Interviewer: What surface of the target does this binder cover?

Designer: An exposed strand and a neighbouring acidic helix on TsaE, a tRNA threonylcarbamoyladenosine biosynthesis protein. The 64-residue minibinder pairs its first strand with the target's and lays its first helix alongside. All structures and binding effects here are computed, not measured.

Interviewer: The target sequence is: MKTYITKNSEETEKLGRSLARSIKPPAIIALESDLGGGKTTLVKGLAKGLGIKENVVSPTFVLERIYRIPKRPYSLYHYDLYRIKPDDILVDEILENAKDNVVAIEWAEKIAKKLPKIAIRVRIYSLREQDKRKIAIKGPTG

The starting binder is: DEGRRRRQRLLLAILRRLKKRLLPQSDGYIDVEQEITPDATRLTLWAKVNGEDKVIIVTIPKNQ

This is the structural model for those sequences.
Amino acid sequence: MKTYITKNSEETEKLGRSLARSIKPPAIIALESDLGGGKTTLVKGLAKGLGIKENVVSPTFVLERIYRIPKRPYSLYHYDLYRIKPDDILVDEILENAKDNVVAIEWAEKIAKKLPKIAIRVRIYSLREQDKRKIAIKGPTG
Amino acid sequence: DEGRRRRQRLLLAILRRLKKRLLPQSDGYIDVEQEITPDATRLTLWAKVNGEDKVIIVTIPKNQ
């Protein structure tokens, strides 16, 4: 497990970008935090590090957004489970997609018991200072 | 029950093929919306292809 302190959203995004350097399928990045804790900011960094040009926004009002990764045969699947009651069918689909793609899951605590051992688990904690975060990353990195 | 699960798996396999076909034609991303009803899960694939919206709806029965 490795722990990082970030001072603001720019640093959190930079951490996501650096994480992308070690990510290749099969890959699941499972994100947990309070609302507004920086999960989407980390995914923005991850996407930029993968070479994705599109602006990443929270897919809170959709189940998933799938981004093409330039020069790779795989894609980034960005899930947000905030508004979703996950069932076994959804979980099976997420795991199937992760075999050949990079999967990032916001609010992943809703399926924590079903995540495979290979999942990278990211917990983001708000600190006393408004914009500071403690980010704990546990699990395999490439 | 086995028949229902097999149908669900087939529909999901069709969905994966559609995503794989649609994503390269898109402007870089696909959205998938989920609507859950008592009888089914409805998945709506949305993408912009050559400046035009493309919408594909897939309905997966819940096997109540």
């Amino acid at each position: 497990m490795k722990t990082y302190i970030t001072k603001n959203s720019e640093e959190t995004e930079k951490l996501g970008r650096s994480l992308a350097r070690s990510i290749k399928p099969p890959a699941i990045i499972a994100l947990e935090s309070d609302l507004g804790g920086g999960k989407t900011t980390l995914v923005k960094g991850l996407a930029k590090g993968l070479g994705i040009k599109e602006n990443v926004v929270s897919p809170t009002f959709v189940l998933e957004r799938i981004y093409r990764i330039p020069k790779r045969p795989y894609s980034l699947y960005h899930y947000d489970l905030y508004r979703i009651k996950p069932d076994d069918i959804l979980v099976d689909e997420i795991l199937e997609n992760a075999k050949d793609n990079v999967v990032a899951i916001e609010w992943a605590e809703k399926i924590a018991k079903k995540l495979p051992k290979i999942a990278i688990r990211v917990r983001i904690y708000s600190l006393r200072e408004q914009d500071k975060r403690k980010i704990a990353i546990k699990g395999p990195t490439g | 029950d086995e028949g229902r699960r097999r149908r669900q798996r087939l529909l999901l396999a069709i969905l994966r093929r559609l995503k794989k076909r649609l994503l390269p034609q898109s402007d870089g991303y696909i959205d998938v919306e989920q609507e859950i009803t008592p009888d089914a899960t409805r998945l709506t694939l949305w993408a912009k292809v050559n400046g035009e919206d493309k919408v594909i709806i897939v309905t997966i029965p819940k096997n109540q």

The first candidate carries L12F, Q25R and D27N. The binder's helical Leu12 rests on target Glu93, its Gln25 has no lasting contact, and its loop residue Asp27 grazes target Glu54 and Arg68. What is the predicted consequence?

Designer: Enhanced binding, making this the incumbent, the design that mutations build on. Phe12 reaches target Ile89 and Leu90 as well as Glu93, while binder Arg25 and Asn27 make little or no contact. Covering that hydrophobic patch may help, but the three mutations aren't separated.

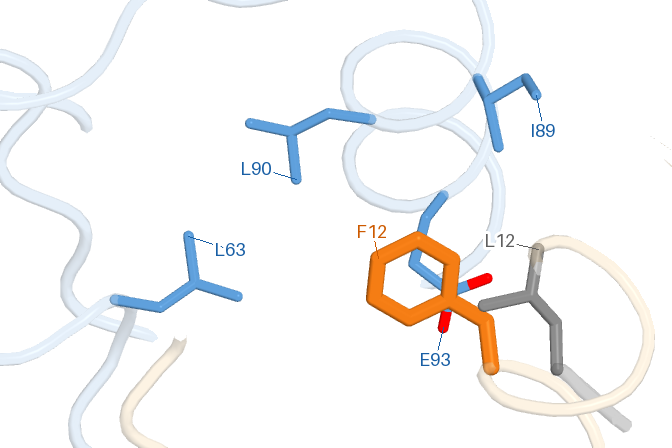
L12F beside target Leu63, Ile89, Leu90 and Glu93, with the old side chain gray, the new orange and target residues blue. The close-ups each come from a single predicted structure, whose polar contacts are dashed; the text goes by what most predictions agree on, which may be fewer bonds.

Interviewer: Tyr29, on the binder's first strand, lies against target Arg65 and Tyr67. How does Y29F change binding?

Designer: It leaves predicted binding about as is, so the incumbent stays. Phenylalanine keeps both contacts, suggesting the hydroxyl adds little.

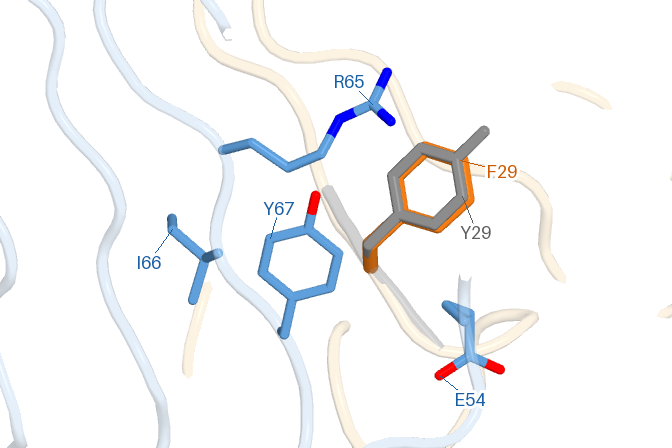
Y29F with target Glu54, Arg65, Ile66 and Tyr67.

Interviewer: Take K19R with Y29D, which removes that ring. The binder's helical Lys19 forms a salt bridge with target Glu64 and touches Ile66. Is this worse than the incumbent?

Designer: Yes, it is predicted to bind far worse. Arg19 adds contacts with target Glu93, Tyr77 and Asn97, but binder Asp29 no longer lies against target Arg65. Losing the ring may outweigh those gains, though either mutation could be responsible.

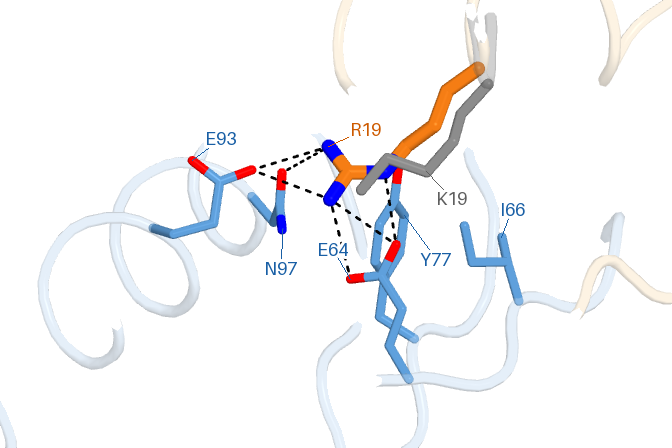
K19R with target Glu64, Ile66, Tyr77, Glu93 and Asn97.

Interviewer: Arg16, in the binder's helix, makes a salt bridge with target Glu93 and leans on Glu96. Imagine only R16N changed. How would affinity compare?

Designer: Lower than the incumbent's, in the prediction. Asn16 only brushes target Glu93 and Asn97. A short, neutral side chain probably lacks the reach and charge for this acidic helix.

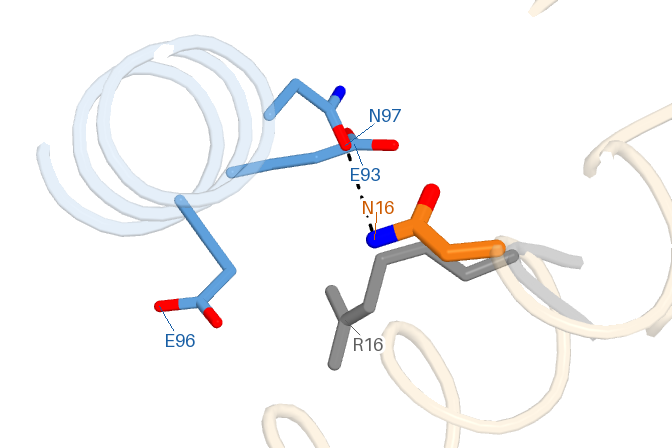
R16N with target Glu93, Glu96 and Asn97.

Interviewer: Ile60, on the binder's third strand, has no stable target contact. Good or bad for binding: I60V?

Designer: Neither, as modelled, so isoleucine stays. Valine makes no stable contact either, which may be why losing one carbon matters little.

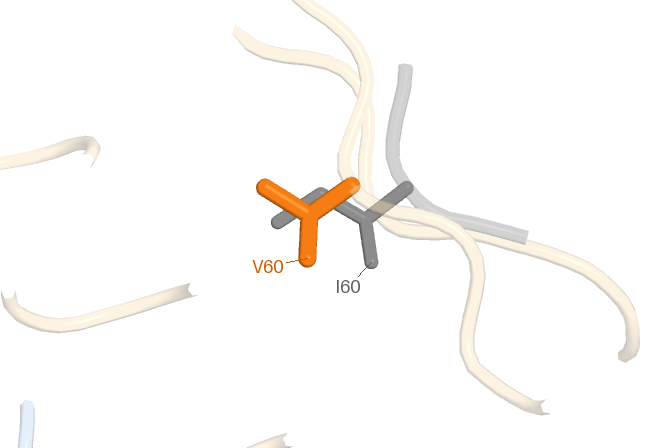
I60V, with no target residue near enough to draw.

Interviewer: Now R16N comes with V32Y. Binder Arg16 meets the acidic helix, while Val32 makes backbone hydrogen bonds with target Leu63 and Glu64 and rests on the latter. What is the consequence?

Designer: Greatly reduced predicted binding. Asn16 hydrogen-bonds to target Glu93, and binder Tyr32 keeps the pairing while adding packing against target Leu63. The drop exceeds that of R16N alone, so the bulky tyrosine probably adds a cost, though the contacts don't show why.

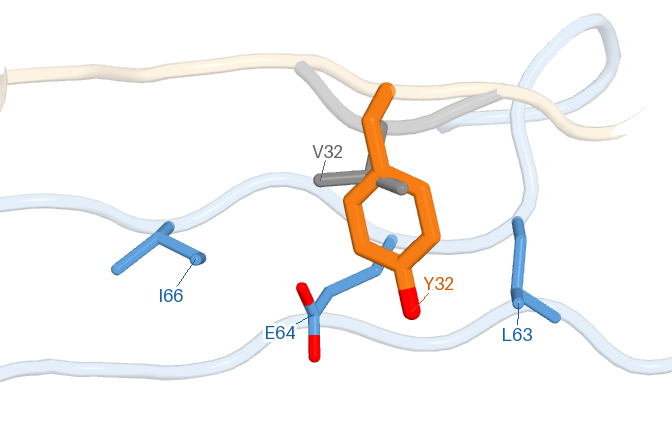
V32Y with target Leu63, Glu64 and Ile66.

Interviewer: Binder Phe12 covers target Ile89, Leu90 and Glu93, and binder Asn27 skims target Glu54. What do F12T and N27T do?

Designer: They sharply erode predicted binding. Thr12 hardly reaches target Glu93, and binder Thr27 has no lasting contact. Threonine is small and a poor helix former, so it plausibly leaves the hydrophobic patch uncovered, but the loop mutation may contribute.

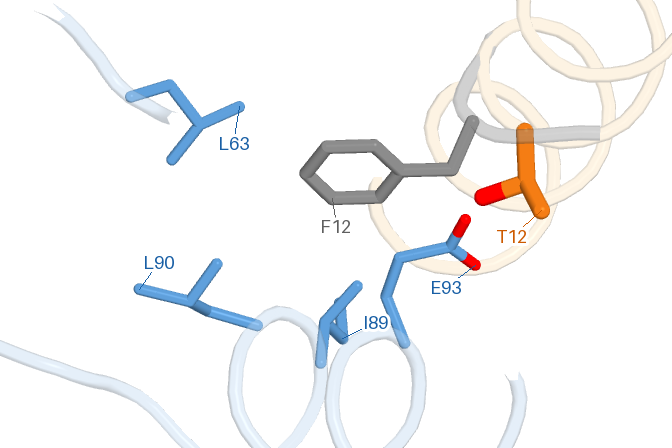
F12T with target Leu63, Ile89, Leu90 and Glu93.

Interviewer: Consider F12Y at that same patch, with I30W and D31H. On the binder's strand, Ile30 pairs with the backbone of target Ile66, and Asp31 forms a salt bridge with target Arg65. Is this candidate worse?

Designer: Yes, far worse by prediction. Tyr12 keeps the patch contacts and Trp30 the pairing, while His31 touches target Val62 and Arg65 without the salt bridge. The lost charge, the added bulk or a hydroxyl on a greasy surface could each hurt.

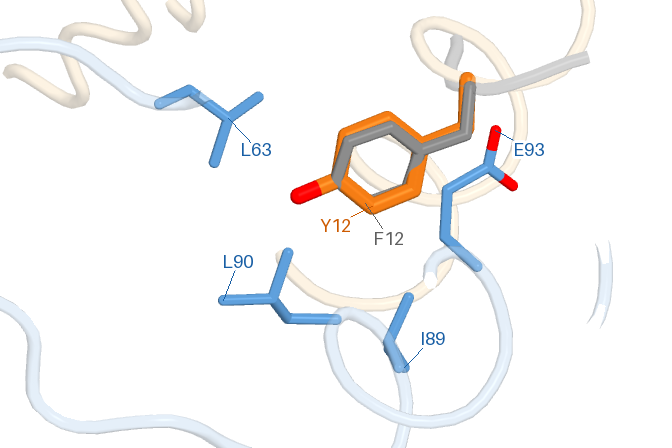
F12Y with target Leu63, Ile89, Leu90 and Glu93.

Interviewer: The binder's helical Leu23 rests on target Arg68, and its Asp31 pairs with target Arg65. How would affinity compare with L23H and D31S?

Designer: Much lower affinity is expected. His23 hydrogen-bonds to target Arg68 and Ser75, and binder Ser31 to target Arg65. Such bonds compete with water and may be poor substitutes for nonpolar packing and a salt bridge.

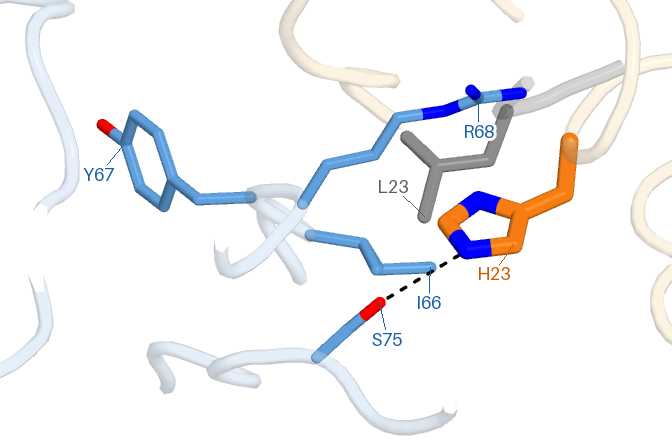
L23H with target Ile66, Tyr67, Arg68 and Ser75.

Interviewer: Pro24, near the end of the binder's helix, just grazes target Arg68. Good or bad: P24A?

Designer: Good for predicted binding, and it becomes the incumbent. Ala24 still only grazes that arginine. Binder Leu23 gains contact with target Tyr67, while binder Arg5 and Arg9 leave target Ile89. Contacts don't readily explain the gain; alanine may simply suit the helix better.

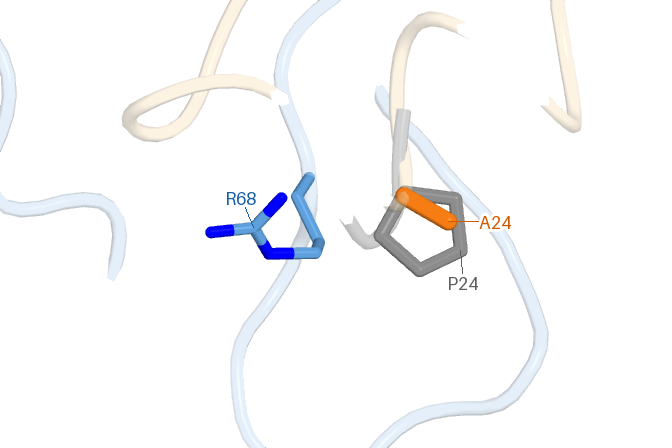
P24A with target Arg68.

Interviewer: Binder Ala24 brushes target Arg68, and Ser26, in the binder's loop, makes a backbone hydrogen bond to it. Sum up A24W with S26Q.

Designer: Greatly reduced binding is predicted. The binder can't be placed reliably, so there are no new contacts to interpret. Larger side chains might crowd the turn from helix to strand.

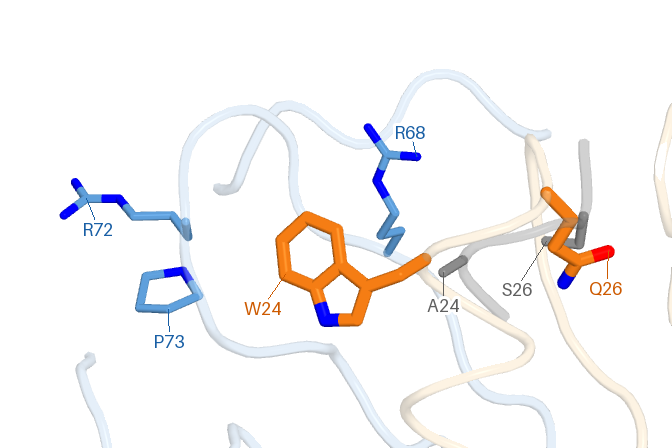
A24W and S26Q with target Arg68, Arg72 and Pro73.

Interviewer: Binder Tyr29 now touches target Glu54, Arg65 and Tyr67. What does Y29F do in this incumbent?

Designer: It leaves computed binding roughly unchanged, and tyrosine stays. The same contacts persist, again suggesting that the ring does the work.

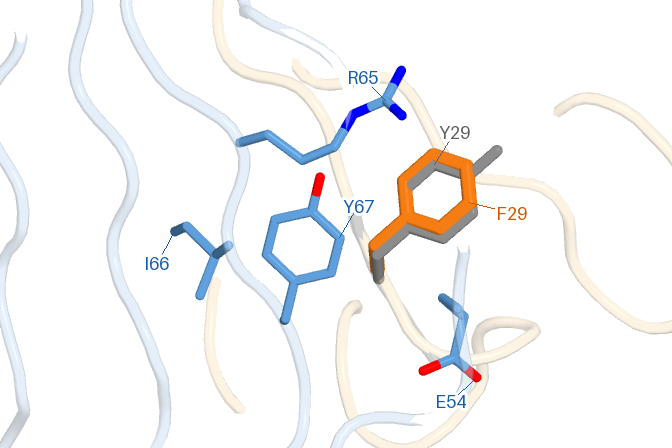
Y29F with target Glu54, Arg65, Ile66 and Tyr67.

Interviewer: A24G removes the binder's methyl group near target Arg68. Does that make a worse binder?

Designer: Yes, it is predicted to bind worse. Gly24 gains a backbone hydrogen bond to target Arg68, but binder Leu23 loses its own, along with its packing against target Ile66 and Tyr67. Glycine, like proline, favors helices less than alanine does, which could explain both results.

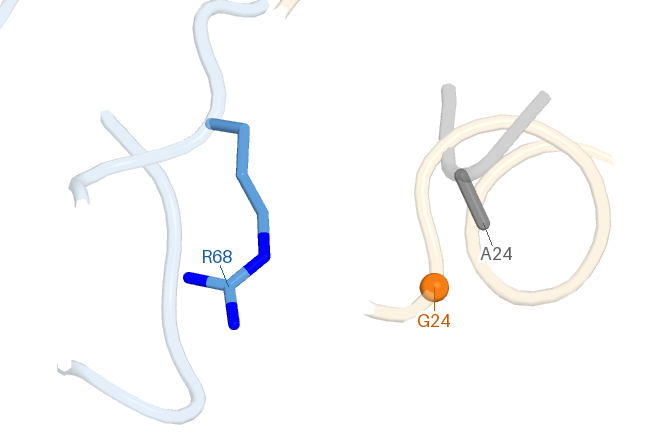
A24G with target Arg68.

Interviewer: Binder Phe12 now touches target Ile89 and Glu93, and Gln34, on the binder's first strand, touches target Leu63. Imagine F12L with Q34W. How would affinity compare?

Designer: Higher predicted affinity, so this is the new incumbent. Leu12 keeps contact with target Ile89. Binder Trp34 spreads across target Leu63, Ile89, Leu90 and Glu93, hydrogen-bonds to Glu64 and pairs with the backbone of Val62. The indole seems to take over the hydrophobic patch, perhaps with the smaller leucine making room, though neither mutation is isolated.

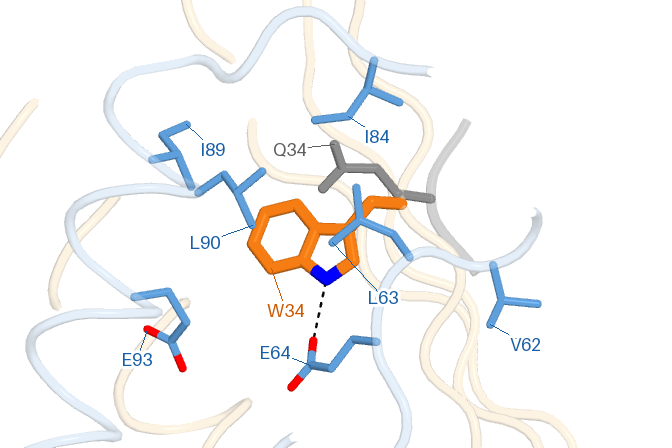
Q34W with target Val62, Leu63, Glu64, Ile84, Ile89, Leu90 and Glu93.

Interviewer: Binder Ile30 both pairs with target Ile66 and nestles against it. Good or bad: I30Y?

Designer: Bad, by prediction. Tyr30 keeps both interactions, but binder Lys19 and Leu23 lose touch with target Ile66, and binder Leu12 with target Ile89. The larger ring may nudge the binder's helix away.

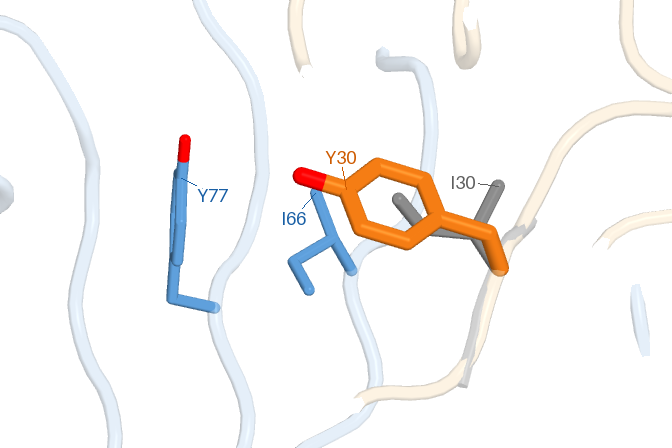
I30Y with target Ile66 and Tyr77.

Interviewer: Binder Leu23 lies across target Ile66, Tyr67 and Arg68, with a backbone hydrogen bond to the arginine. What follows from L23F?

Designer: Reduced predicted binding. Phe23 keeps those contacts and adds target Ser75, but binder Lys19 loses its salt bridge to target Glu93, and binder Leu12 shifts from target Ile89 to Glu93. Extra bulk may again unseat the helix.

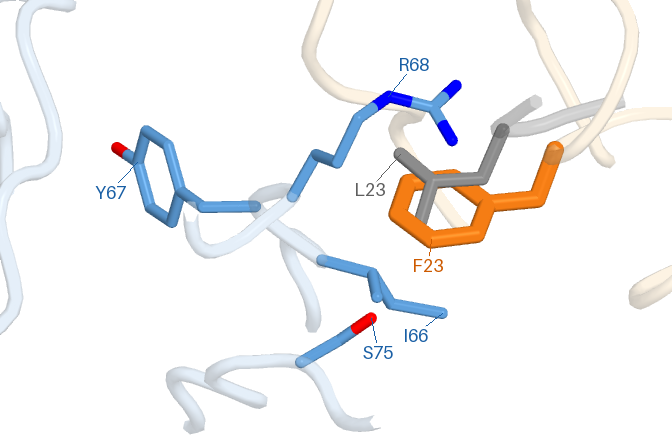
L23F with target Ile66, Tyr67, Arg68 and Ser75.

Interviewer: On the binder's strand, Asp31 and Glu33 both touch target Val62, and the aspartate bridges to target Arg65. How do D31E and E33A change binding?

Designer: They leave modelled binding much as it is, and aren't kept. Glu31 preserves the salt bridge, and Ala33 still touches target Val62. Either acid seems to serve at 31, while the charge at 33 looks dispensable.

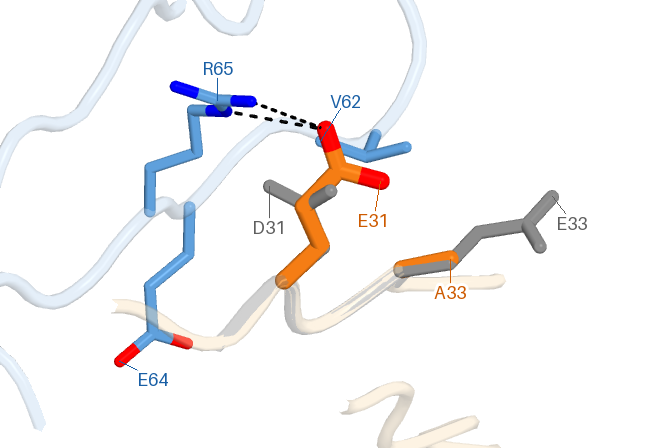
D31E and E33A with target Val62, Glu64 and Arg65.

Interviewer: Binder Arg16 has a salt bridge to target Glu93, binder Lys19 to target Glu64 and Glu93, and binder Asp31 to target Arg65. Is it worse after R16Y, K19F and D31K?

Designer: Yes, predicted binding is far worse, with no trustworthy pose. Aromatic rings can't make those salt bridges, and lysine would bring a positive charge toward target Arg65. Lost charge complementarity is the likely cause, though each mutation's share is unknown.

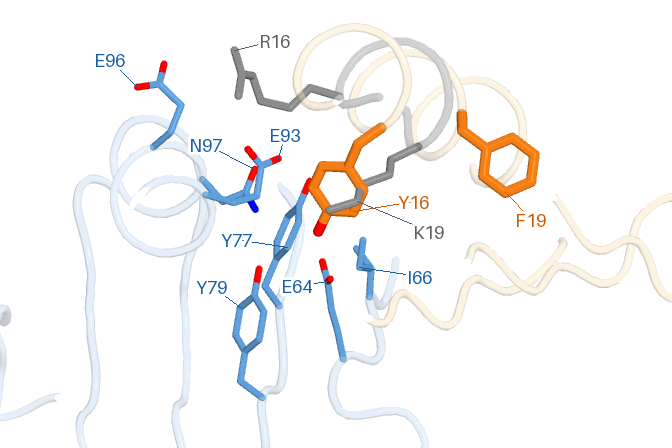
R16Y and K19F laid onto the earlier design's pose, with target Glu64, Ile66, Tyr77, Tyr79, Glu93, Glu96 and Asn97.

Interviewer: Which design comes out best overall?

Designer: The one carrying P24A, Q25R, D27N and Q34W, with position 12 back to leucine. It is predicted to bind far better than the start, with a confidently modelled interface.

Its sequence is: DEGRRRRQRLLLAILRRLKKRLLARSNGYIDVEWEITPDATRLTLWAKVNGEDKVIIVTIPKNQ

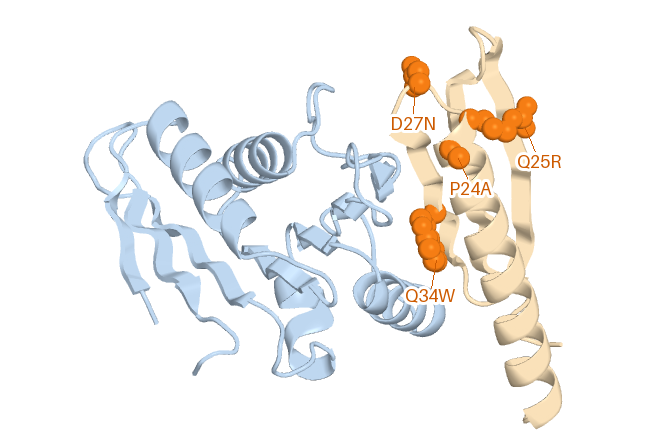
The whole final complex, with the target pale blue, the binder pale orange and side chains that differ from the start as orange spheres.

Interviewer: What does this target want from a binder?

Designer: The predictions favor backbone pairing between binder residues 28 to 34 and the target's stretch from Val62 to Arg68. Along the binder's strand, they favor compact nonpolar residues at 30 and 32, an aromatic ring at 29, and an acid at 31 facing target Arg65. Tryptophan at 34, with leucine at 12, covers the patch formed by target Leu63, Ile89 and Leu90.

On the binder's helix, they favor Arg16 and Lys19 facing the target's glutamates, leucine at 23 and alanine at 24. They disfavor removing the salt bridges, uncovering the hydrophobic patch, placing glycine or proline at 24, and putting aromatic bulk at 23, 30 or probably 32, even when it adds contacts.